User: The target is the aldehyde-activating protein from Parvibaculum: MADLPIEGGCLCGAIRYELTEAPLHSTICHCRMCQQAAGAAVVPWVTVKIEAFRVTKGELKDYRSSPPASRGFCGNCGTQISFWHEARGEEIDVTLASLDDQDAFPPTRQIFTESRPAYMKGFDADLPGME

The starting nanobody, numbered sequentially along its chain, is: QVQLVESGGGLVQPGGSLRLSCVASGFTVSDSYMNWFRQAPGKEREFVAGVAGRDGSTYYADSVKGRFTVSRDDAKNTVYLQMNSLKPEDTGVYYCKRYDFRTATFLWGQGTQVTVSS

Backbone model:
Amino acid sequence: MADLPIEGGCLCGAIRYELTEAPLHSTICHCRMCQQAAGAAVVPWVTVKIEAFRVTKGELKDYRSSPPASRGFCGNCGTQISFWHEARGEEIDVTLASLDDQDAFPPTRQIFTESRPAYMKGFDADLPGME
Amino acid sequence: QVQLVESGGGLVQPGGSLRLSCVASGFTVSDSYMNWFRQAPGKEREFVAGVAGRDGSTYYADSVKGRFTVSRDDAKNTVYLQMNSLKPEDTGVYYCKRYDFRTATFLWGQGTQVTVSS
Repeated sequence: MADLPIEGGCLCGAIRYELTEAPLHSTICHCRMCQQAAGAAVVPWVTVKIEAFRVTKGELKDYRSSPPASRGFCGNCGTQISFWHEARGEEIDVTLASLDDQDAFPPTRQIFTESRPAYMKGFDADLPGME
Repeated sequence: QVQLVESGGGLVQPGGSLRLSCVASGFTVSDSYMNWFRQAPGKEREFVAGVAGRDGSTYYADSVKGRFTVSRDDAKNTVYLQMNSLKPEDTGVYYCKRYDFRTATFLWGQGTQVTVSS
């Protein structure tokens, strides 16, 4: 188990945060909005109670990607940090890759796999093993 | 001090209407996500409606769509919930809530009681 608080931040260091409780869930999202917002084929998230997420340095910028959604990011470097949904407002998602130790909470589920790009379905199968 | 104060609750018969108000101080409502939640006796708080950010877009729980309207008056720094066609299952304490995206923090109001009963 990782020691509390769990720390993370953006690429440039302008945003720092803590998780003061262990995540409730660790989930890979394949949805198109996550793909476009992050510029990535998938986005892994950890979910915490919102009071457990504390910004300790800087302030997030906001993008309202749909009526119920708020996406928080670093205004200097663009790193995606948070996703908050009005109807589930007691929880917040935090990008797993923005944690200092992203291996502490391996994903245990995935969602919206119907949006997985074709190149991700067999990506490693056509590459030589170089281990 | 940052504060939210709800008012406008009361006793109303089924089919009636009420208008709730949430007056904010210490911040500007148009810079935040403003939500209404409600809590029936013995149940968890549940989302009702929201009005958000600078664009003023709204979002509703399925159970209230077409009956409730959330709005805001930026000059009065106030958020409203117009509740029409009220049903007994709408009974509960209604809370105003602010989400500040800058620090991902929120603030609850004290709540106002709505009772829909014959």

Reply: All structures and binding effects discussed here are computed predictions rather than experimental measurements.

User: What happens with three binder edits: tyrosine 33 to phenylalanine and asparagine 35 to serine in CDR1, and arginine 102 to lysine in CDR3?

Reply: Predicted affinity falls sharply, and the mutant has no reliable placement on the target. Originally, binder Tyr33 and Asn35 hydrogen-bond to target Asp62 and Glu86 respectively, while binder Arg102 rests against target Glu59. Removing a hydroxyl and shortening a polar side chain could break those bonds, but no single edit can be blamed.

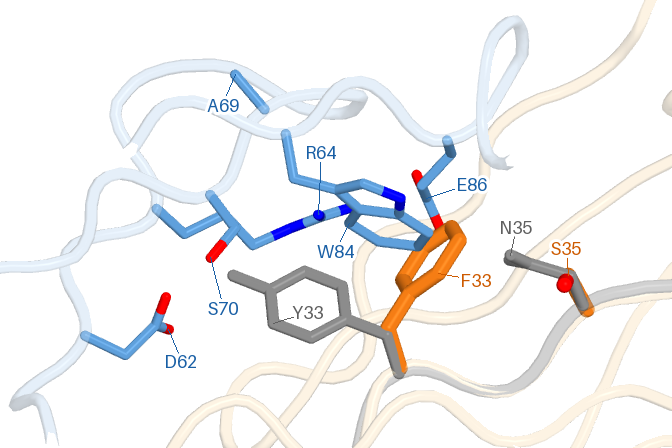
Tyrosine 33 to phenylalanine and asparagine 35 to serine are overlaid on the earlier pose, with old side chains gray, new ones orange, and target residues including Asp62 and Glu86 blue. Throughout, dashed lines are the polar contacts of just the one model drawn; the description keeps to bonds found in a majority of the models.

User: What about threonine 103 to lysine, in CDR3 of the starting design?

Reply: This is a predicted gain. Threonine only grazes target Val55, whereas lysine lies against it and hydrogen-bonds to the backbone of target Gly58. Its longer, amine-tipped chain probably supplies the reach. Binder Phe106 also picks up contact with target Glu90. This mutant becomes the best design so far.

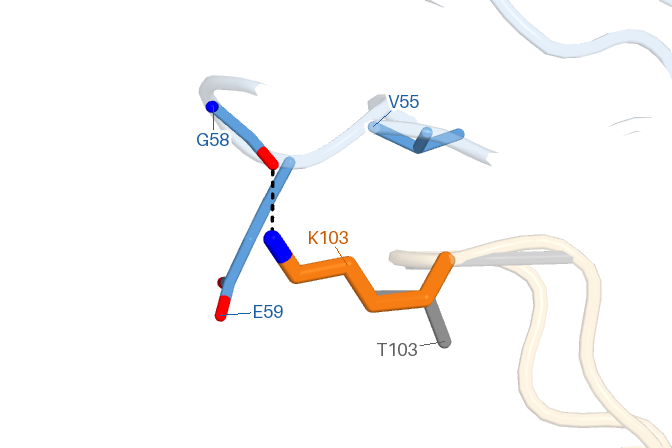
Threonine 103 to lysine is shown beside target Val55, Gly58 and Glu59.

User: Suppose we add alanine 52 to tyrosine in CDR2, with phenylalanine 101 to tyrosine and phenylalanine 106 to valine in CDR3?

Reply: The modelled interface improves. Binder Tyr52 keeps alanine's contact with target Arg64 and adds a hydrogen bond to target Asp62. Binder Tyr101 reaches target Leu60 as well as Lys61 and Asp62. The smaller Val106 retains target Ile50 but gives up other contacts, and binder Asp55 loses a salt bridge to target Arg64. The tyrosines may outweigh those losses, though neither is tested alone. All three edits carry forward.

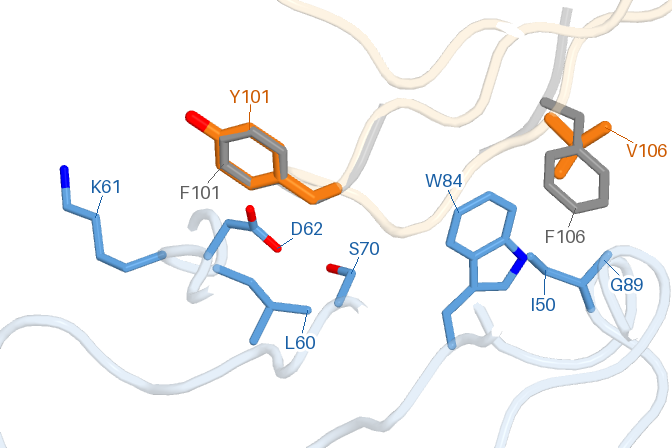
Phenylalanine 101 to tyrosine and phenylalanine 106 to valine appear with target Ile50, Leu60, Lys61 and Asp62.

User: How does that design respond to asparagine 35 to valine?

Reply: With a large predicted loss. Valine still touches target Glu86 but cannot replace asparagine's hydrogen bond, probably leaving the carboxylate short of a partner. Binder Tyr52 also loses its bond to target Asp62, although the binder's Asp55 salt bridge returns. Asparagine stays.

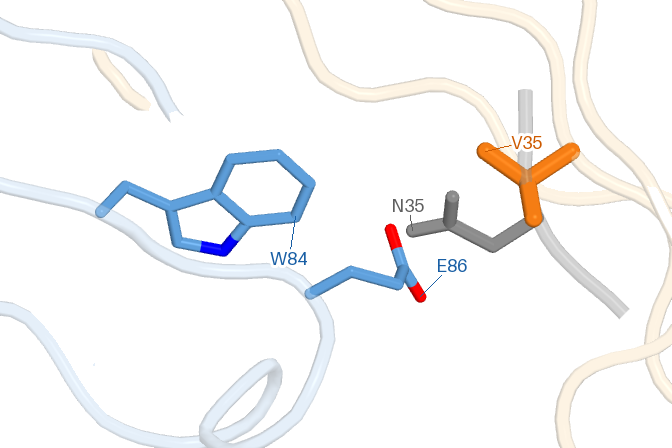
Asparagine 35 to valine is drawn with target Trp84 and Glu86.

User: What do serine 32 to aspartate and tyrosine 33 to arginine in CDR1 do, together with tyrosine 99 to phenylalanine in CDR3?

Reply: Predicted affinity rises. Binder Tyr33 offered broad packing and a hydrogen bond to target Asp62. Arginine instead forms salt bridges with target Asp62 and Glu86, and hydrogen-bonds to target Ser70 and the backbone of Pro67, Pro68 and Ala69. This oxygen-rich site seems to suit its positive tip, despite the like charge of target Arg64 nearby.

Binder Phe99 keeps target Trp84 but lets go of Ile50, and position 32 makes no lasting contact either way. Binder Tyr52 trades its hydrogen bond for packing against target Pro67, Pro68 and Glu86. The edits share the credit, and this mutant is now the best design so far.

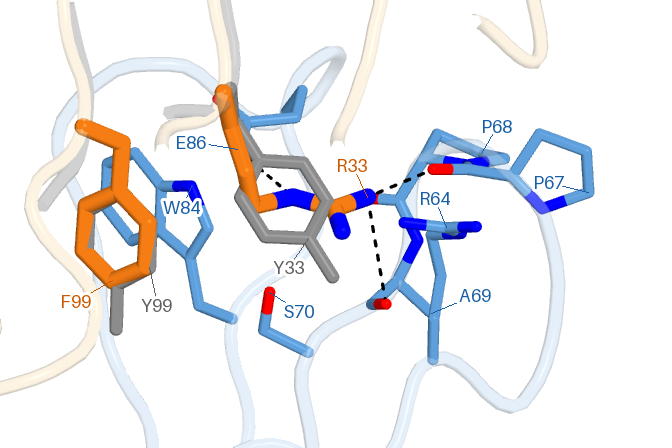
Tyrosine 33 to arginine and tyrosine 99 to phenylalanine are shown among target Pro67, Pro68, Ser70, Trp84 and Glu86.

User: And asparagine 35 to lysine, serine 57 to tryptophan in CDR2, and arginine 102 to tryptophan?

Reply: The combination is predicted to be very harmful, with no dependable bound structure. It alters the binder's contacts with target Glu86, Pro67 and Glu59 at once. Each replacement is bulkier, so crowding is possible, but the cause is unresolved.

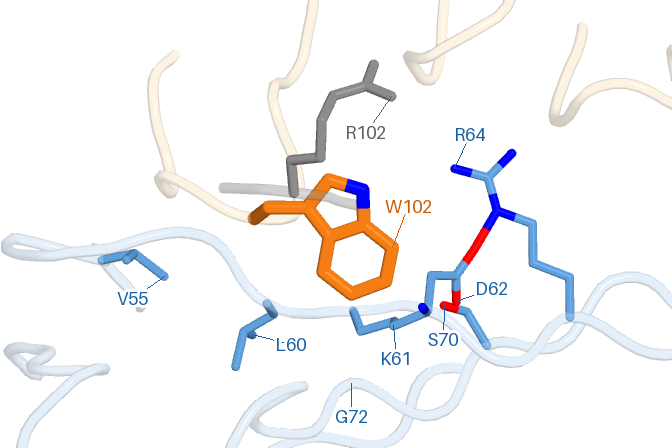
Arginine 102 to tryptophan appears with target Val55, Leu60, Lys61 and Asp62.

User: How does asparagine 35 to histidine compare with the best design so far?

Reply: The modelled interface deteriorates badly. Histidine keeps a hydrogen bond to target Glu86 and adds contact with target Trp84. However, binder Arg33 loses its salt bridge to that glutamate, and binder Phe47 leaves target Ala87. The larger ring may preserve its own bond at its neighbors' expense.

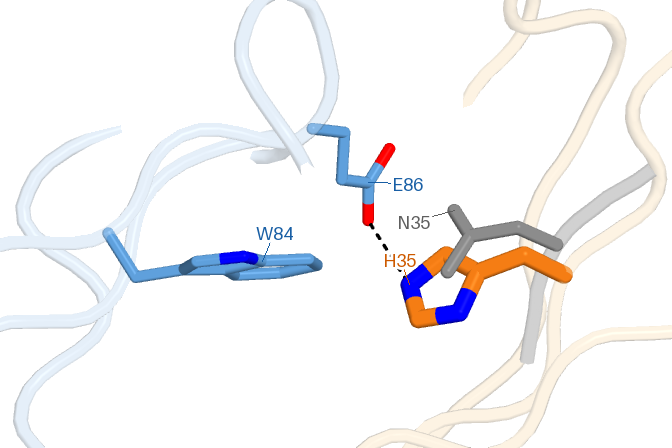
Asparagine 35 to histidine is shown next to target Trp84 and Glu86.

User: What comes of arginine 33 to tyrosine, phenylalanine 99 to leucine and lysine 103 to arginine?

Reply: A steep predicted loss, and the binding position becomes uncertain. Tyrosine cannot reproduce the salt bridges of binder Arg33. Yet earlier designs accommodate tyrosine there, so the edits facing target Trp84 and Val55 may contribute too.

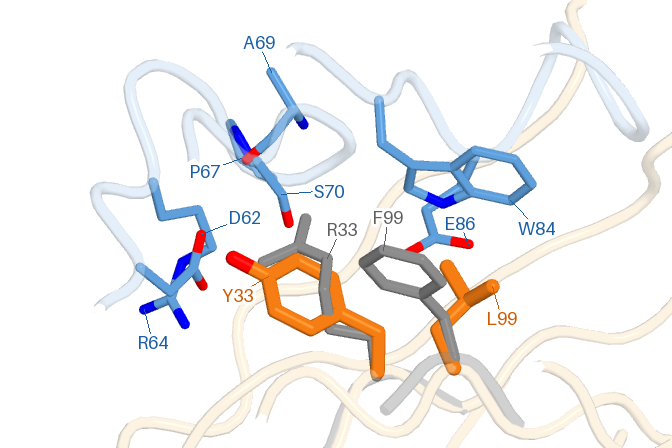
Arginine 33 to tyrosine and phenylalanine 99 to leucine are superimposed on the earlier pose, near target Asp62, Trp84 and Glu86.

User: What about tyrosine 59 to glycine, in CDR2?

Reply: Predicted affinity drops a long way. The tyrosine lies against target Pro68 and His85, and glycine has no side chain to take its place. Binder Ser57 also loses contact with target Pro67, suggesting that the ring helps seat this part of the binder.

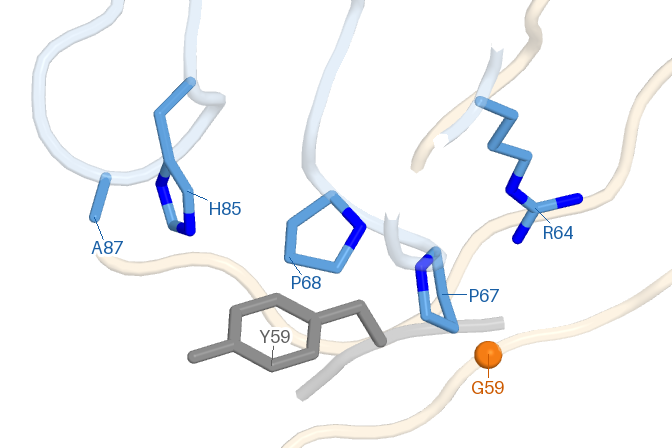
Tyrosine 59 to glycine is drawn beside target Pro67, Pro68 and His85.

User: Suppose CDR2 takes tyrosine 52 to aspartate, serine 57 to tyrosine and tyrosine 59 to arginine?

Reply: That is predicted to be strongly harmful. Binder Asp52 and Arg59 form new salt bridges to target Arg64 and Glu86 respectively, and binder Tyr57 stays on target Pro67. But the original tyrosines' packing against target Pro68 disappears, and binder Arg33 loses its bridge to Glu86. The new charge pairs apparently do not repay what they displace.

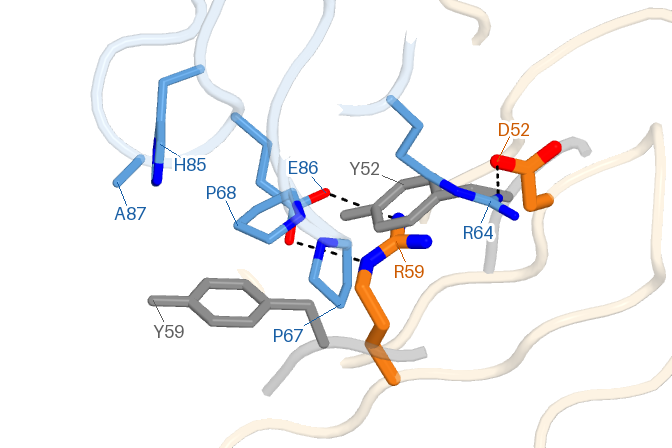
Tyrosine 59 to arginine and tyrosine 52 to aspartate appear with target Arg64, Pro67, Pro68 and Glu86.

User: What does arginine 102 to phenylalanine do alone?

Reply: It brings a large predicted loss, leaving no trustworthy pose. Binder Arg102 lies against target Glu59 and makes a backbone-to-backbone hydrogen bond with target Leu60. Phenylalanine could in principle keep that bond, so the side chain seems to matter, perhaps through its positive charge near the glutamate.

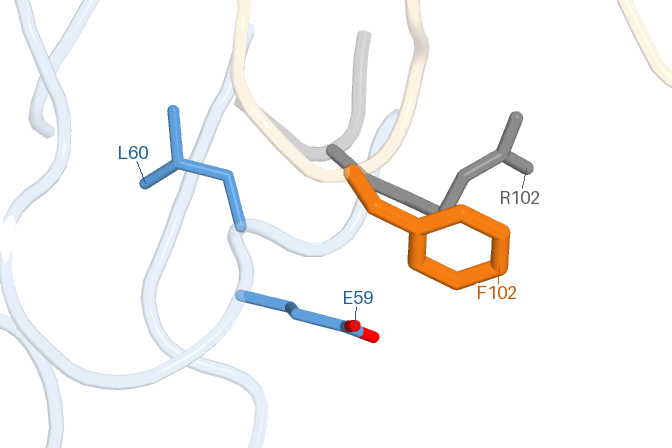
Arginine 102 to phenylalanine is shown with target Glu59 and Leu60.

User: And asparagine 35 to lysine by itself?

Reply: Predicted affinity falls steeply, and the mutant cannot be placed with confidence. Lysine might look like a natural partner for target Glu86, but it is longer than asparagine and puts another positive charge near binder Arg33. Taken with valine and histidine, this suggests the position needs a compact hydrogen-bonding group.

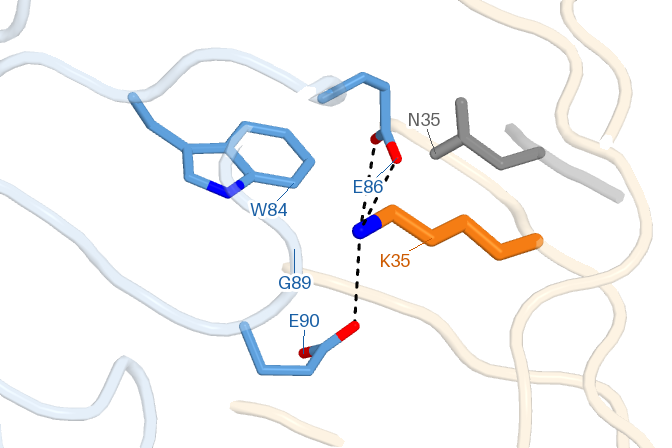
Asparagine 35 to lysine is drawn near target Trp84, Glu86 and Glu90.

User: How does arginine 33 to phenylalanine fare?

Reply: The modelled interface deteriorates severely. The ring contacts target Arg64, Ala69, Ser70 and Trp84, but makes none of arginine's salt bridges or hydrogen bonds. Binder Lys97 pairs with target Glu86 instead, without rescuing the mutant. This single edit supports the idea that arginine's polar network matters more than filling the space.

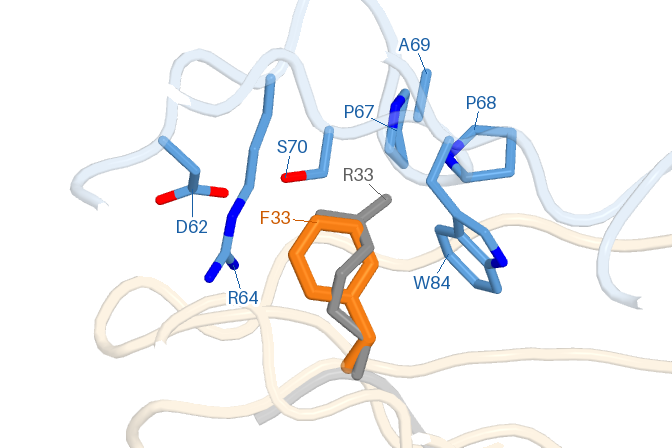
Arginine 33 to phenylalanine appears among target Asp62, Arg64, Ala69, Ser70 and Trp84.

User: What about arginine 33 to methionine, tyrosine 52 to isoleucine and serine 57 to tyrosine?

Reply: Together they are predicted to be very harmful, and no convincing complex emerges. Methionine is long and flexible but lacks arginine's charged tip, a plausible cause. The other edits both change residues touching target Pro67, so they may share responsibility.

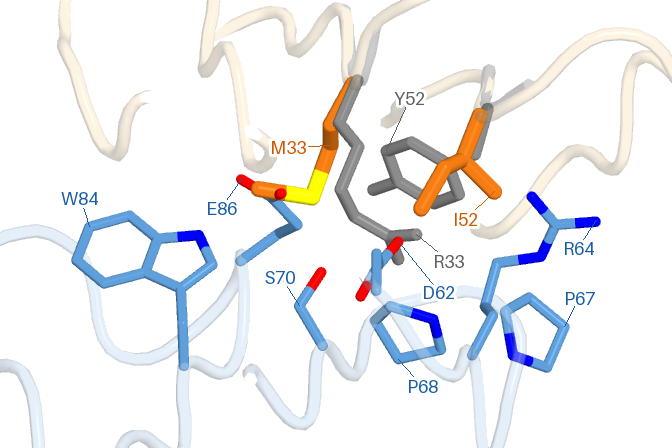
Arginine 33 to methionine and tyrosine 52 to isoleucine are overlaid on the earlier pose, beside target Asp62, Pro67, Pro68 and Glu86.

User: And tyrosine 52 to tryptophan?

Reply: The predicted loss is large. Tryptophan still covers target Pro67 and Pro68, but touches target Arg64 in place of Glu86. Binder Arg33 loses its hydrogen bond to the Pro67 backbone, and binder Asn35 and Ser57 lose packing. The bigger ring probably disturbs the surrounding fit.

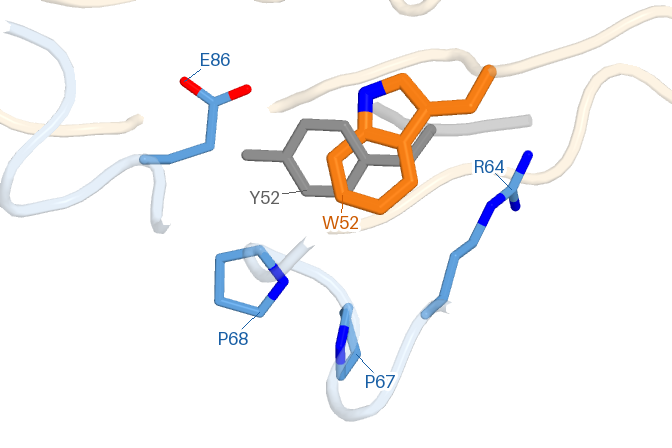
Tyrosine 52 to tryptophan is shown with target Arg64, Pro67, Pro68 and Glu86.

User: In CDR3, what follows from arginine 102 to asparagine, lysine 103 to leucine and alanine 104 to leucine?

Reply: Predicted affinity falls heavily, with no clear bound arrangement. The binder gives up two positive charges and the lysine that bonds to target Gly58. Leucine may also be too large where binder Ala104 meets target Phe53, though these effects cannot be separated.

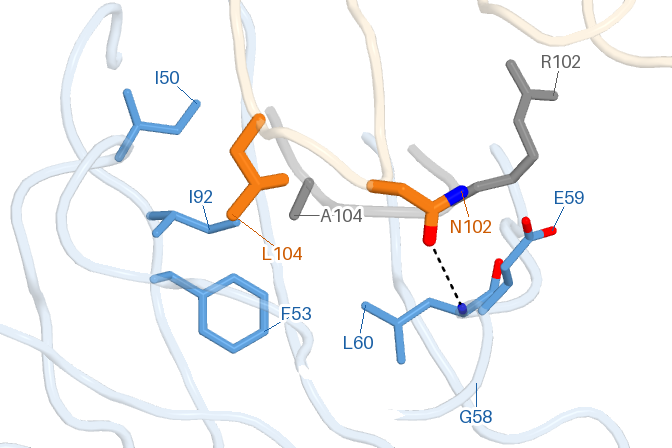
Alanine 104 to leucine and arginine 102 to asparagine are drawn with target Phe53, Glu59 and Leu60.

User: What about phenylalanine 99 to leucine, tyrosine 101 to phenylalanine and lysine 103 to arginine?

Reply: The modelled interface deteriorates markedly. Binder Leu99 still touches target Trp84, while binder Phe101 keeps target Asp62 but exchanges Lys61 for Trp84. Binder Arg103 retains the bond to target Gly58 but loses Val55, and binder Arg33 no longer bonds to target Ala69. Small disruptions may add up, though the contacts do not fully explain so large a loss.

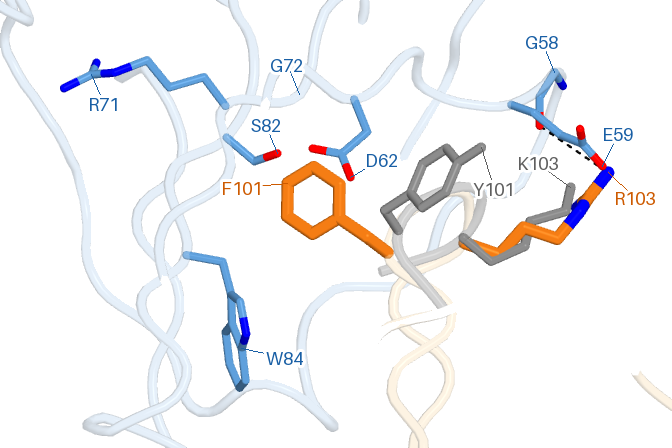
Tyrosine 101 to phenylalanine and lysine 103 to arginine appear near target Gly58, Asp62 and Trp84.

User: And threonine 58 to asparagine in CDR2, with phenylalanine 99 to isoleucine and tyrosine 101 to asparagine?

Reply: This mutant shows a large predicted loss and no reliable docking position. Binder Thr58 only brushes target Pro67, so the likelier cause is removing the rings that rest on target Trp84, Lys61 and Asp62, although no edit is isolated.

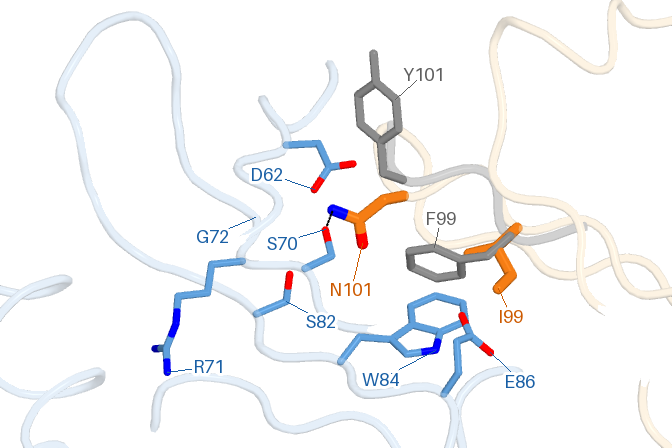
Tyrosine 101 to asparagine and phenylalanine 99 to isoleucine are shown with target Asp62, Ser70 and Trp84.

User: Which design is best overall?

Reply: The binder carrying Asp32, Arg33, Tyr52, Phe99, Tyr101, Lys103 and Val106, a large predicted gain over the start with a confidently modelled interface. Its sequence is: QVQLVESGGGLVQPGGSLRLSCVASGFTVSDDRMNWFRQAPGKEREFVAGVYGRDGSTYYADSVKGRFTVSRDDAKNTVYLQMNSLKPEDTGVYYCKRFDYRKATVLWGQGTQVTVSS

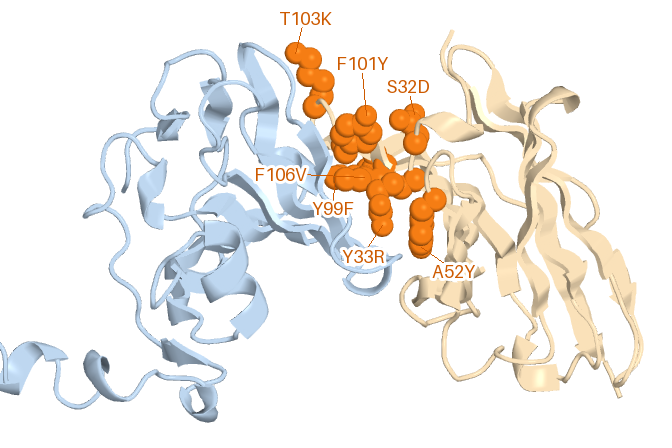
The whole final complex shows the target in pale blue, the binder in pale orange, and side chains that differ from the start as orange spheres.

User: What does this target want from a binder?

Reply: The predictions favor arginine at binder position 33, bridging target Asp62 and Glu86 and bonding to the backbone from Pro67 to Ala69. Beside it, they favor a compact asparagine at 35 to hydrogen-bond with target Glu86, which binder framework residue Phe47 also touches. In CDR2, tyrosines at 52 and 59 cover the target's Pro67 and Pro68 loop, while binder Asp55 pairs with target Arg64.

In CDR3, the preferred pattern is arginine at 102 along target Glu59 and Leu60, and lysine at 103 reaching target Val55 and Gly58. Rings at binder 99 and 101 meet target Trp84, Lys61 and Asp62, and small nonpolar residues at binder 104 and 106 meet target Phe53 and Ile50, although the evidence for these four comes only from combined edits.

The predictions argue against hydrophobic replacements for binder Arg33 or Arg102, larger or nonpolar residues at 35, enlarging the ring at 52 and removing the one at 59. They also disfavor new contacts, even salt bridges, that come at the expense of the network around binder Arg33.